# Reshaping a minibinder interface against acylphosphatase

The target was a bacterial acylphosphatase: MCTDFVRFRVIVTGLVQGVGFRYFVQERAVSLGVTGWVRNLRDGRVEAEIEGDSDLVNMLIDAMREGPTFSHVESVQAFPLSGGRHHSDFRIAPNGQ

The starting design was a 90-residue minibinder: MSFSRFSPEERRRAEAARREAEELAREYGGGPVGEHHVALIILAAIAENFEDFKRLYAKHFGEPPENDRAAEHAFEKARRMLEERARRRR

A model of the two together, with the target as the first chain:
Amino acid sequence: MCTDFVRFRVIVTGLVQGVGFRYFVQERAVSLGVTGWVRNLRDGRVEAEIEGDSDLVNMLIDAMREGPTFSHVESVQAFPLSGGRHHSDFRIAPNGQ
Amino acid sequence: MSFSRFSPEERRRAEAARREAEELAREYGGGPVGEHHVALIILAAIAENFEDFKRLYAKHFGEPPENDRAAEHAFEKARRMLEERARRRR
Repeated sequence: MCTDFVRFRVIVTGLVQGVGFRYFVQERAVSLGVTGWVRNLRDGRVEAEIEGDSDLVNMLIDAMREGPTFSHVESVQAFPLSGGRHHSDFRIAPNGQ
Repeated sequence: MSFSRFSPEERRRAEAARREAEELAREYGGGPVGEHHVALIILAAIAENFEDFKRLYAKHFGEPPENDRAAEHAFEKARRMLEERARRRR
């Protein structure tokens, strides 16, 4: 029952832009109650910041490893972040560098 | 979903492909993921080749695919799905 609150910066590498990946992440995150954001990077990767209950965040990371039908995910790297809750929803953010 | 920027013939072909595309993308329901998948399948169904797919993509979404390799992968996969379904219905 009791799990820790966690935050991660996530980088997804592969054929992951223009295939509905950000929508996929957002829908899964909302369903799980995970908050944060997701965005495309100019180099073709997808970046996210995700936070919430440890078990639910791990389920979202697992979903990112699979991705939607037309994607091909090569890797998902998750980097721990410190601190408490920063976000109240899960949004698609403007593209990054 | 609207194909307002398509020619009348492109629009007719897109509408003819809609039901099958919706069936193939049913796993994702009617939300943004599902709508995006339906759109990709429809574009793959009516495009002559990958260059035509990219043209139709830009026409429909207002911008070219962000990543050509990802777009080509999606095009080829959608075409395989459509071809497999056609074989099973014969």

The site centred on two target loops. One ran from V16 to G20, between L15 on a strand and a helix bearing R22 and Y23. The other ran from P68 to S71 and presented T69 and the aromatic ring of F70. Binder helices 2 and 4 gathered around F70, with helix 2 also lying against target V19, G20 and Y23, and helix 4 reaching target L15 and H72.

Nothing here was made or assayed; both the structures and the binding effects are computed. Each variant was built on the best design up to that point, the parent sequence, and compared with it.

## 1. G31Y/Y57Q

Binder G31, in a loop, only grazed target E27, and Y57 on helix 3 made similarly slight contact with target G18. G31Y/Y57Q: a far worse binder, by prediction. No reliable complex emerged. The loop may have needed glycine's flexibility, or helix 3 its tyrosine, but the two effects could not be separated.

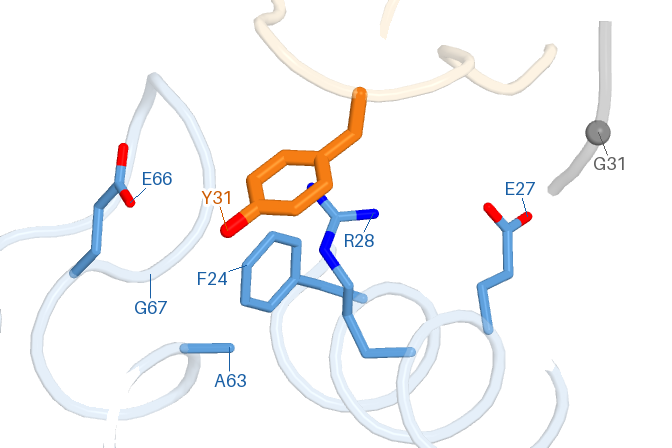
G31Y, overlaid on the parent's pose near target F24, E27 and R28, with the old side chain gray, the new one orange and target residues blue. In every panel, a dashed line is a polar contact in that particular model; the text goes by what most predictions agree on, which may be fewer bonds.

## 2. N67M

Binder loop residue N67 lay at the rim, just brushing target Q17 and G44. According to the structural model, N67M sharply decreased binding to the target. The binder could no longer be placed with confidence. Such faint contacts do not explain the loss, though a short polar side chain may have helped shape the loop.

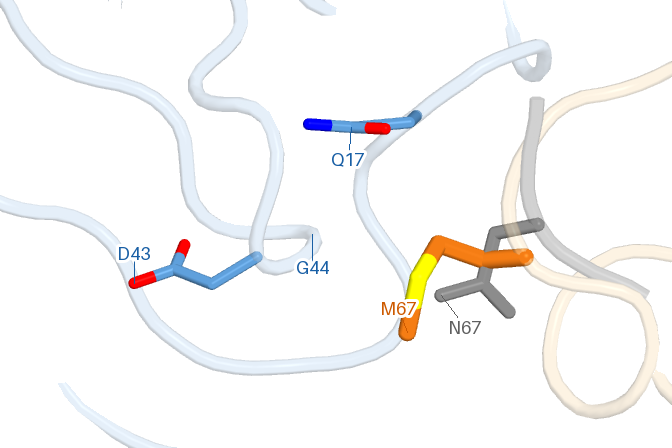
N67M, superimposed on the parent's pose beside target Q17, D43 and G44.

## 3. V33L/E66N/A78I

In the binder's loops, V33 rested against target Y23, F24 and E27, with a backbone hydrogen bond to E27, while E66 touched target Q17 and formed a salt bridge with R22. A78 on helix 4 met target F70. For the V33L/E66N/A78I variant, the interface was predicted to bind far worse, and its geometry became uncertain. Removing the charge facing R22 or crowding F70 with a branched side chain could each have contributed.

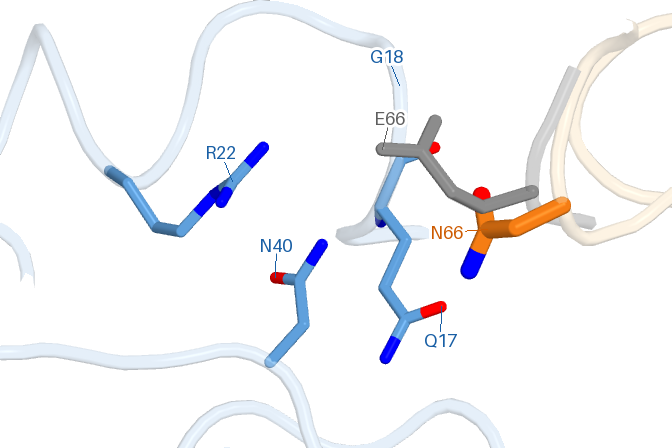
E66N, laid onto the parent's pose with target Q17, G18, R22 and N40.

## 4. R69N

R69 on binder helix 4 leaned on target L15. The R69N variant was expected to bind the target far worse. Asparagine scarcely reached L15, suggesting that arginine's long aliphatic stem had supplied useful nonpolar contact. Asparagine is also a poorer helix former.

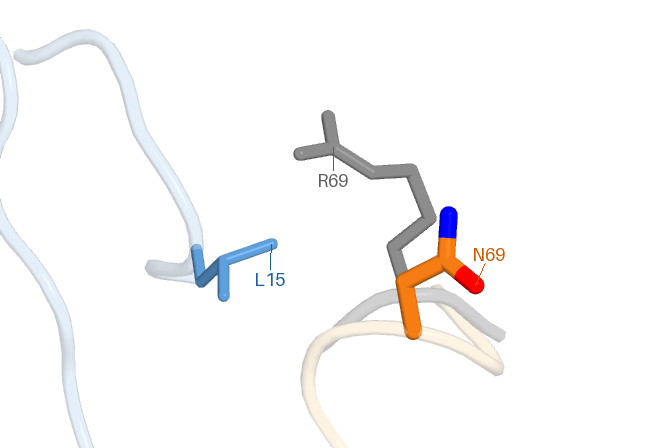
R69N next to target L15.

## 5. V33Y/R69L

Binder V33 sat against target Y23, F24 and E27, and binder R69 against target L15. V33Y/R69L: a much worse predicted binder, with no dependable docking geometry. Leucine might suit L15 chemically, but it has less reach than arginine, and tyrosine might have overfilled the space at 33. Either substitution could have been responsible.

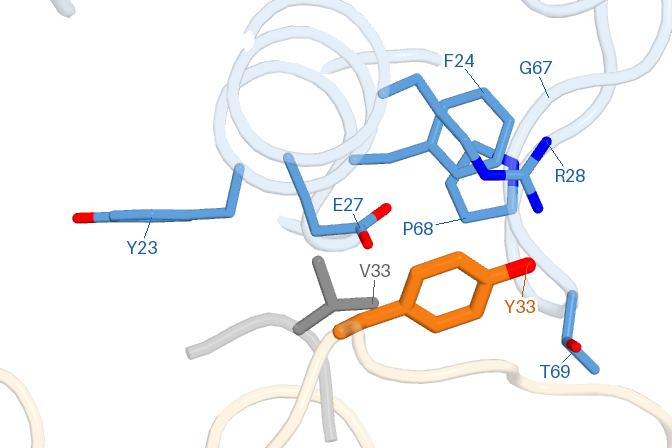
V33Y among target Y23, F24, E27, P68 and T69.

## 6. K77E/A78M

On binder helix 4, K77 hydrogen-bonded to the backbone of target T69 and lay along T69 and F70, while its neighbour A78 also touched F70. In the model, K77E/A78M greatly decreased binding, leaving the binder's position unresolved. Glutamate cannot donate lysine's hydrogen bond, and methionine needs more room than alanine, so both were plausible causes.

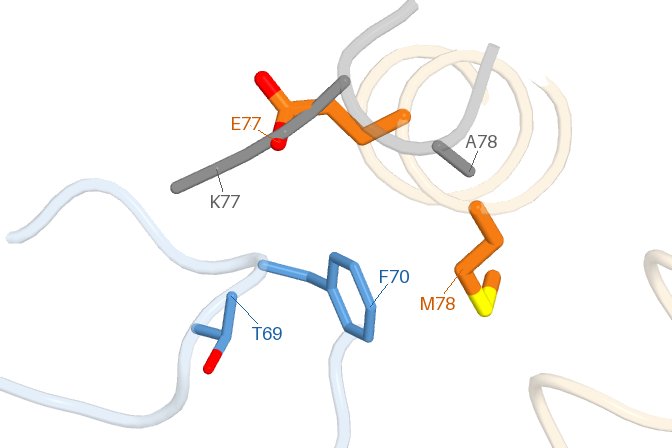
K77E and A78M beside target T69 and F70.

## 7. A70L

The methyl group of A70, on binder helix 4, contacted target L15. For the A70L variant, the computed interface bound far worse. No convincing arrangement of the two chains remained. Alanine probably allowed a close approach that leucine obstructed, despite being a natural hydrophobic partner for L15.

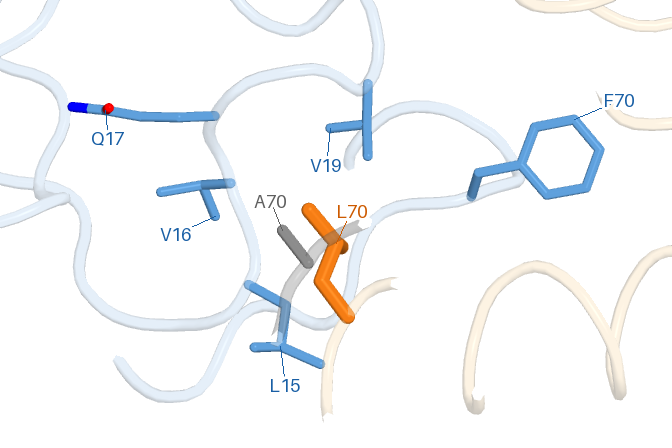
A70L with target L15, V16, Q17, V19 and F70.

## 8. K77W

Binder K77 combined packing against target T69 and F70 with its hydrogen bond to the T69 backbone. The K77W variant was predicted to bind the target far worse, and it lacked a well-defined bound position. A rigid indole presumably could not imitate a flexible chain that lay along the loop and delivered a donor at its tip.

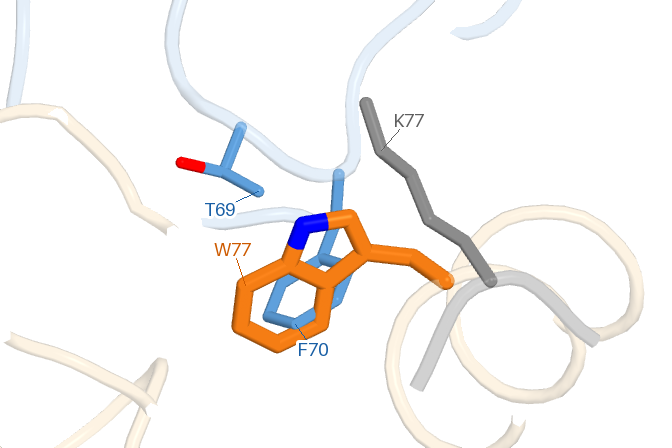
K77W, overlaid on the parent's pose at target T69 and F70.

## 9. V33M/H37D

Binder V33 contacted target Y23, F24 and E27, and H37 on helix 2 contacted target P68 and F70. V33M/H37D: a better binder in the prediction, and the new parent sequence.

M33 now lay against target T69, while D37 kept only the F70 contact. Elsewhere, binder Y57 gained a hydrogen bond to the backbone of target G18, and binder Y28 lost its packing with target F24 and P68 and its bond to the T69 backbone. These scattered changes suggested that the binder had settled differently on the site, although neither substitution could be credited alone.

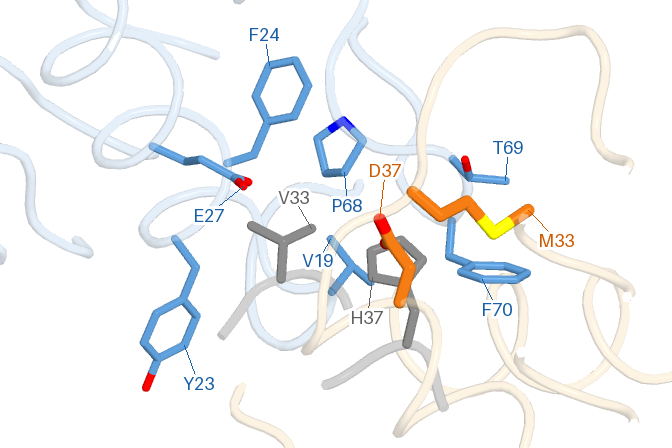
V33M and H37D with target Y23, F24, E27, P68, T69 and F70.

## 10. Y57M

Binder Y57 now both touched target G18 and hydrogen-bonded to its backbone. According to the structural model, Y57M increased binding to the target, and it was carried forward. Methionine kept the packing without the hydrogen bond, and the salt bridge to target R22 passed from binder E66 to E63. A flexible nonpolar chain may have fitted well over the glycine, but the contacts did not clearly explain the gain.

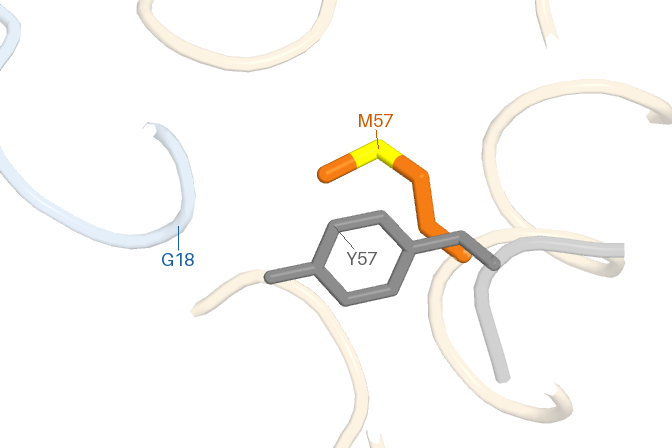
Y57M beside target G18.

## 11. Y28N/L40Y/M81W

Binder loop residue Y28 touched target T69, L40 on helix 2 spanned target V19 and F70, and M81 on helix 4 met F70. For the Y28N/L40Y/M81W variant, the modelled interface bound far worse. The complex could not be reliably defined. Two larger aromatics may have crowded F70, though losing the ring at 28 could also have mattered.

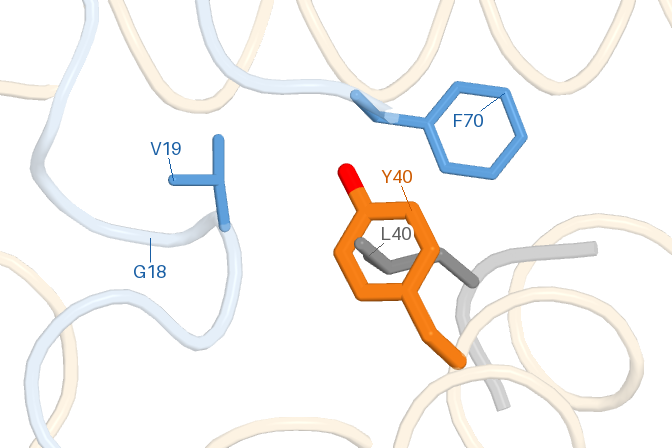
L40Y near target G18, V19 and F70.

## 12. H36F

H36 on binder helix 2 lay over target V19, G20 and Y23. The H36F variant was expected to bind the target about equally, so the parent sequence stayed unchanged. Phenylalanine retained those contacts and added target G18. Binder E66 gained a hydrogen bond to target N40, while binder E63 lost its bridge to R22. One flat ring apparently served as well as the other.

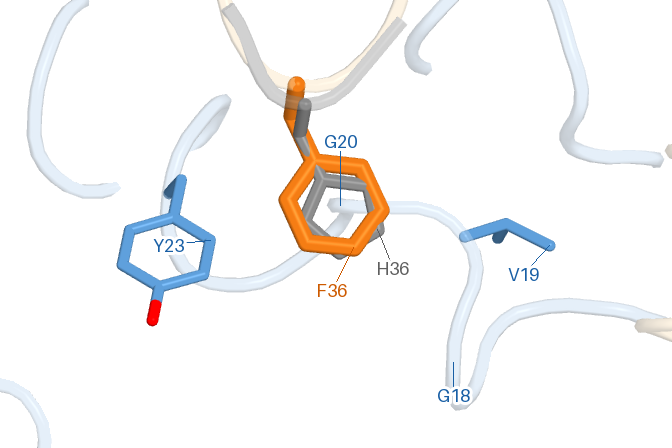
H36F against target G18, V19, G20 and Y23.

## 13. H36F/M57Y/N67D

Binder H36 covered target V19, G20 and Y23, binder M57 touched target G18, and binder N67 skimmed target G14 and L15. H36F/M57Y/N67D: a better predicted binder, which became the parent sequence.

F36 again extended to G18, and the restored Y57 recovered its hydrogen bond to that glycine's backbone. Binder E66 also bonded to the G18 backbone and took back the target R22 salt bridge from E63. D67 only grazed target Q17, so any benefit from it was probably indirect, perhaps through positioning E66. Since N67D was never tried alone, the gain belonged to the combination.

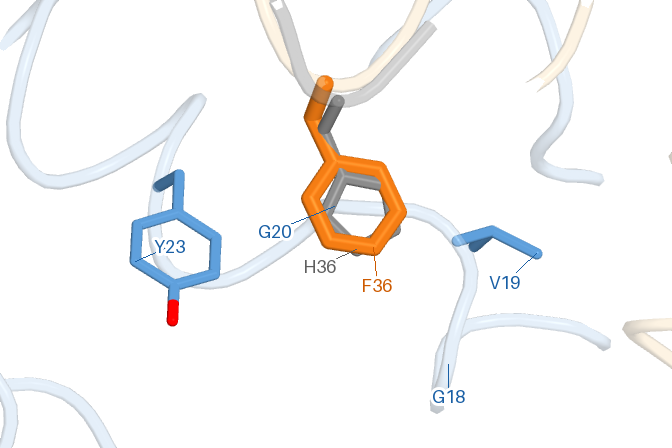
H36F in the triple variant, with target G18, V19, G20 and Y23.

## 14. L40F

In this parent sequence, binder L40 packed against target F70. According to the model, L40F strongly decreased binding. F40 still met F70, but binder Y28 and M33 both lost target T69, and binder H73 lost target H72. The larger ring probably propped the surfaces apart, keeping its own contact at the expense of others.

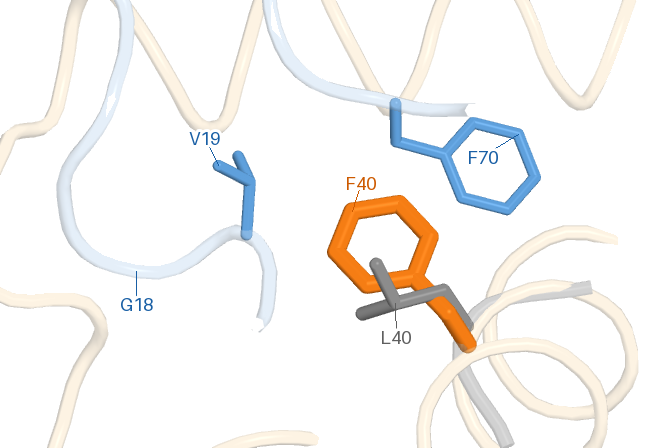
L40F with target G18, V19 and F70.

## 15. F36L

Binder F36 covered target G18, V19, G20 and Y23. For the F36L variant, the interface was computed to bind far worse. Leucine made only glancing contact with G20, and binder Y28 and M33 came away from target T69. New contact between binder P32 and target E27, and a hydrogen bond from binder D37 to T69, evidently did not compensate. Glycines leave the backbone exposed, which likely suited a flat ring better than a branched chain.

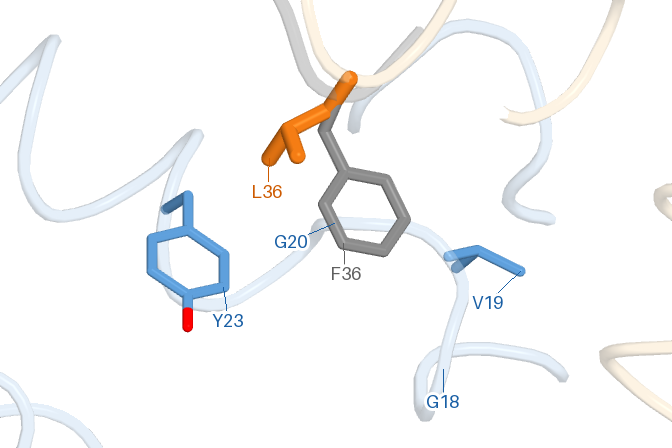
F36L facing target G18, V19, G20 and Y23.

## 16. A74K

A74 on binder helix 4 sat against target F70. The A74K variant was predicted to bind the target much worse, with no trustworthy bound structure. A long, charged side chain probably found neither room nor enough water beside the phenyl ring.

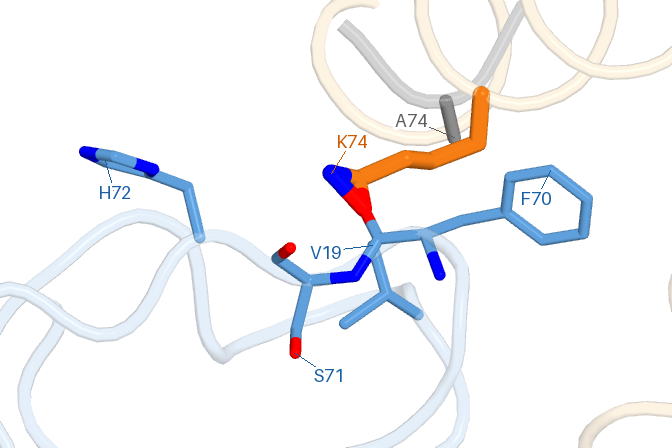
A74K among target V19, F70, S71 and H72.

## 17. F36P/Y57W/D67V

Binder F36 lay across target G18 to G20 and Y23, binder Y57 bonded to the G18 backbone, and binder D67 brushed target Q17. F36P/Y57W/D67V: a far worse binder, as computed. Its placement on the target was uncertain. Proline could have disrupted helix 2, tryptophan lacks tyrosine's hydroxyl, and valine could have altered the loop, but their individual shares were unknown.

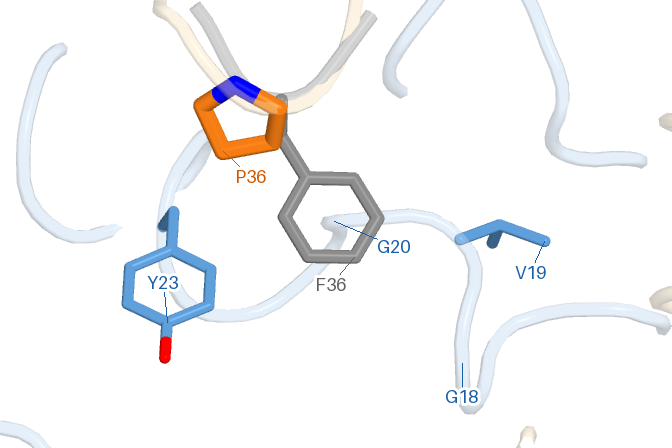
F36P, superimposed on the parent's pose by target G18, V19, G20 and Y23.

## 18. Y28F/F36V/M81Y

Binder Y28 touched target T69, binder F36 covered target G18 to G20 and Y23, and binder M81 met target F70. According to the structural model, Y28F/F36V/M81Y greatly decreased binding. F28 reached both T69 and F70, and Y81 retained F70, but V36 held only G20. That shrunken footprint echoed F36L and was a plausible cause, though it was not isolated here.

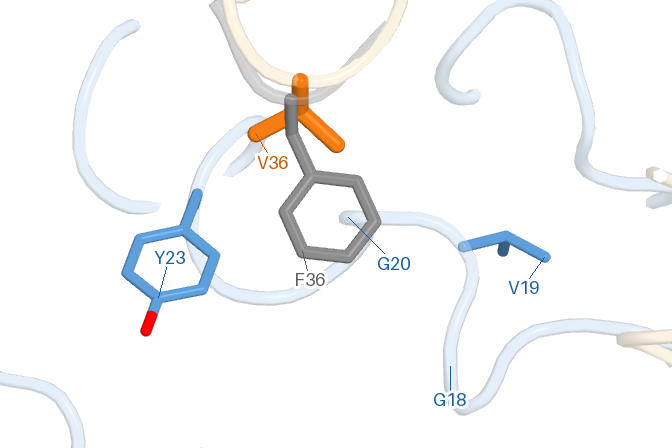
F36V with target G18, V19, G20 and Y23.

## 19. D37N/E66D

Binder D37 contacted target F70, while binder E66 engaged target Q17, the G18 backbone and R22. For the D37N/E66D variant, the predicted interface bound far worse.

N37 kept F70 and added a hydrogen bond to target T69. The shorter D66 kept Q17 and the R22 salt bridge but bonded to target N40 instead of G18. Binder M33 moved from T69 to target G20, Y23 and F24, and binder F36 lost Y23. Reduced reach at 66 or lost charge at 37 may have shifted the fit, but the contacts alone did not account for so large a drop.

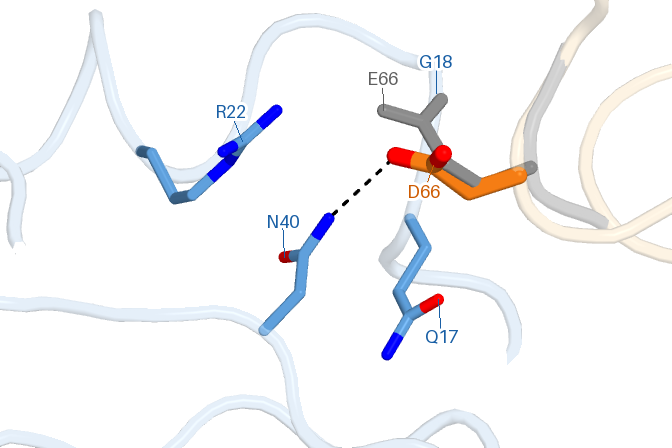
E66D beside target Q17, G18, R22 and N40.

## The final design and what the target wants

The best design was variant 13, carrying V33M/H36F/H37D/N67D relative to the start: MSFSRFSPEERRRAEAARREAEELAREYGGGPMGEFDVALIILAAIAENFEDFKRLYAKHFGEPPEDDRAAEHAFEKARRMLEERARRRR

It was predicted to bind far better than the starting design, and its interface was modelled with confidence.

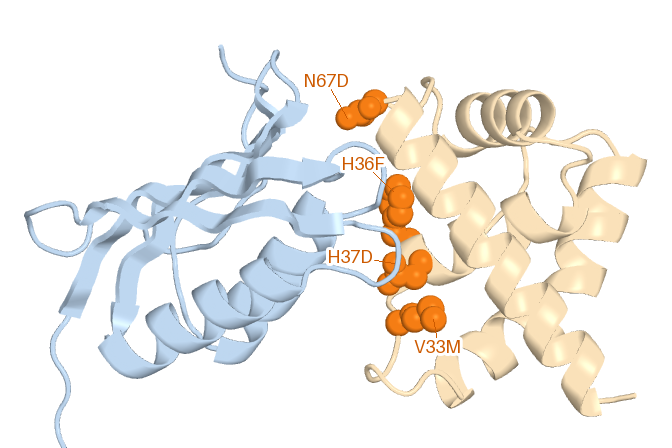
The final complex, with the target pale blue, the binder pale orange and side chains that differ from the start shown as orange spheres.

The predictions favored a close-fitting pocket for target F70, lined by binder D37, L40, I41, A74, K77, A78 and M81. Added bulk there is best avoided: L40F, A74K and K77W were each very costly alone. Leucine suited 40 and alanine 74, while lysine at 77 offered both packing and a hydrogen bond to the backbone of target T69. Binder Y28 and M33 also rested on T69, with M33 and D37 supported only as a pair.

Over target G18 to G20 and Y23, the models favored a flat ring at binder position 36. Histidine and phenylalanine performed similarly, whereas leucine did poorly, as did combinations containing valine or proline. Position 57 accepted methionine or tyrosine, depending on its neighbours. In the best design, binder Y57 and E66 both bonded to the G18 backbone, and E66 paired with target R22. Next to that glutamate, a short polar residue appeared preferable to a hydrophobic one at 67, despite its minimal contact.

At target L15, the predictions favored a long side chain at binder position 69 and a small one at 70, with H73 spanning target L15 and H72. Shortening the arginine to asparagine or enlarging the alanine to leucine sharply weakened predicted binding.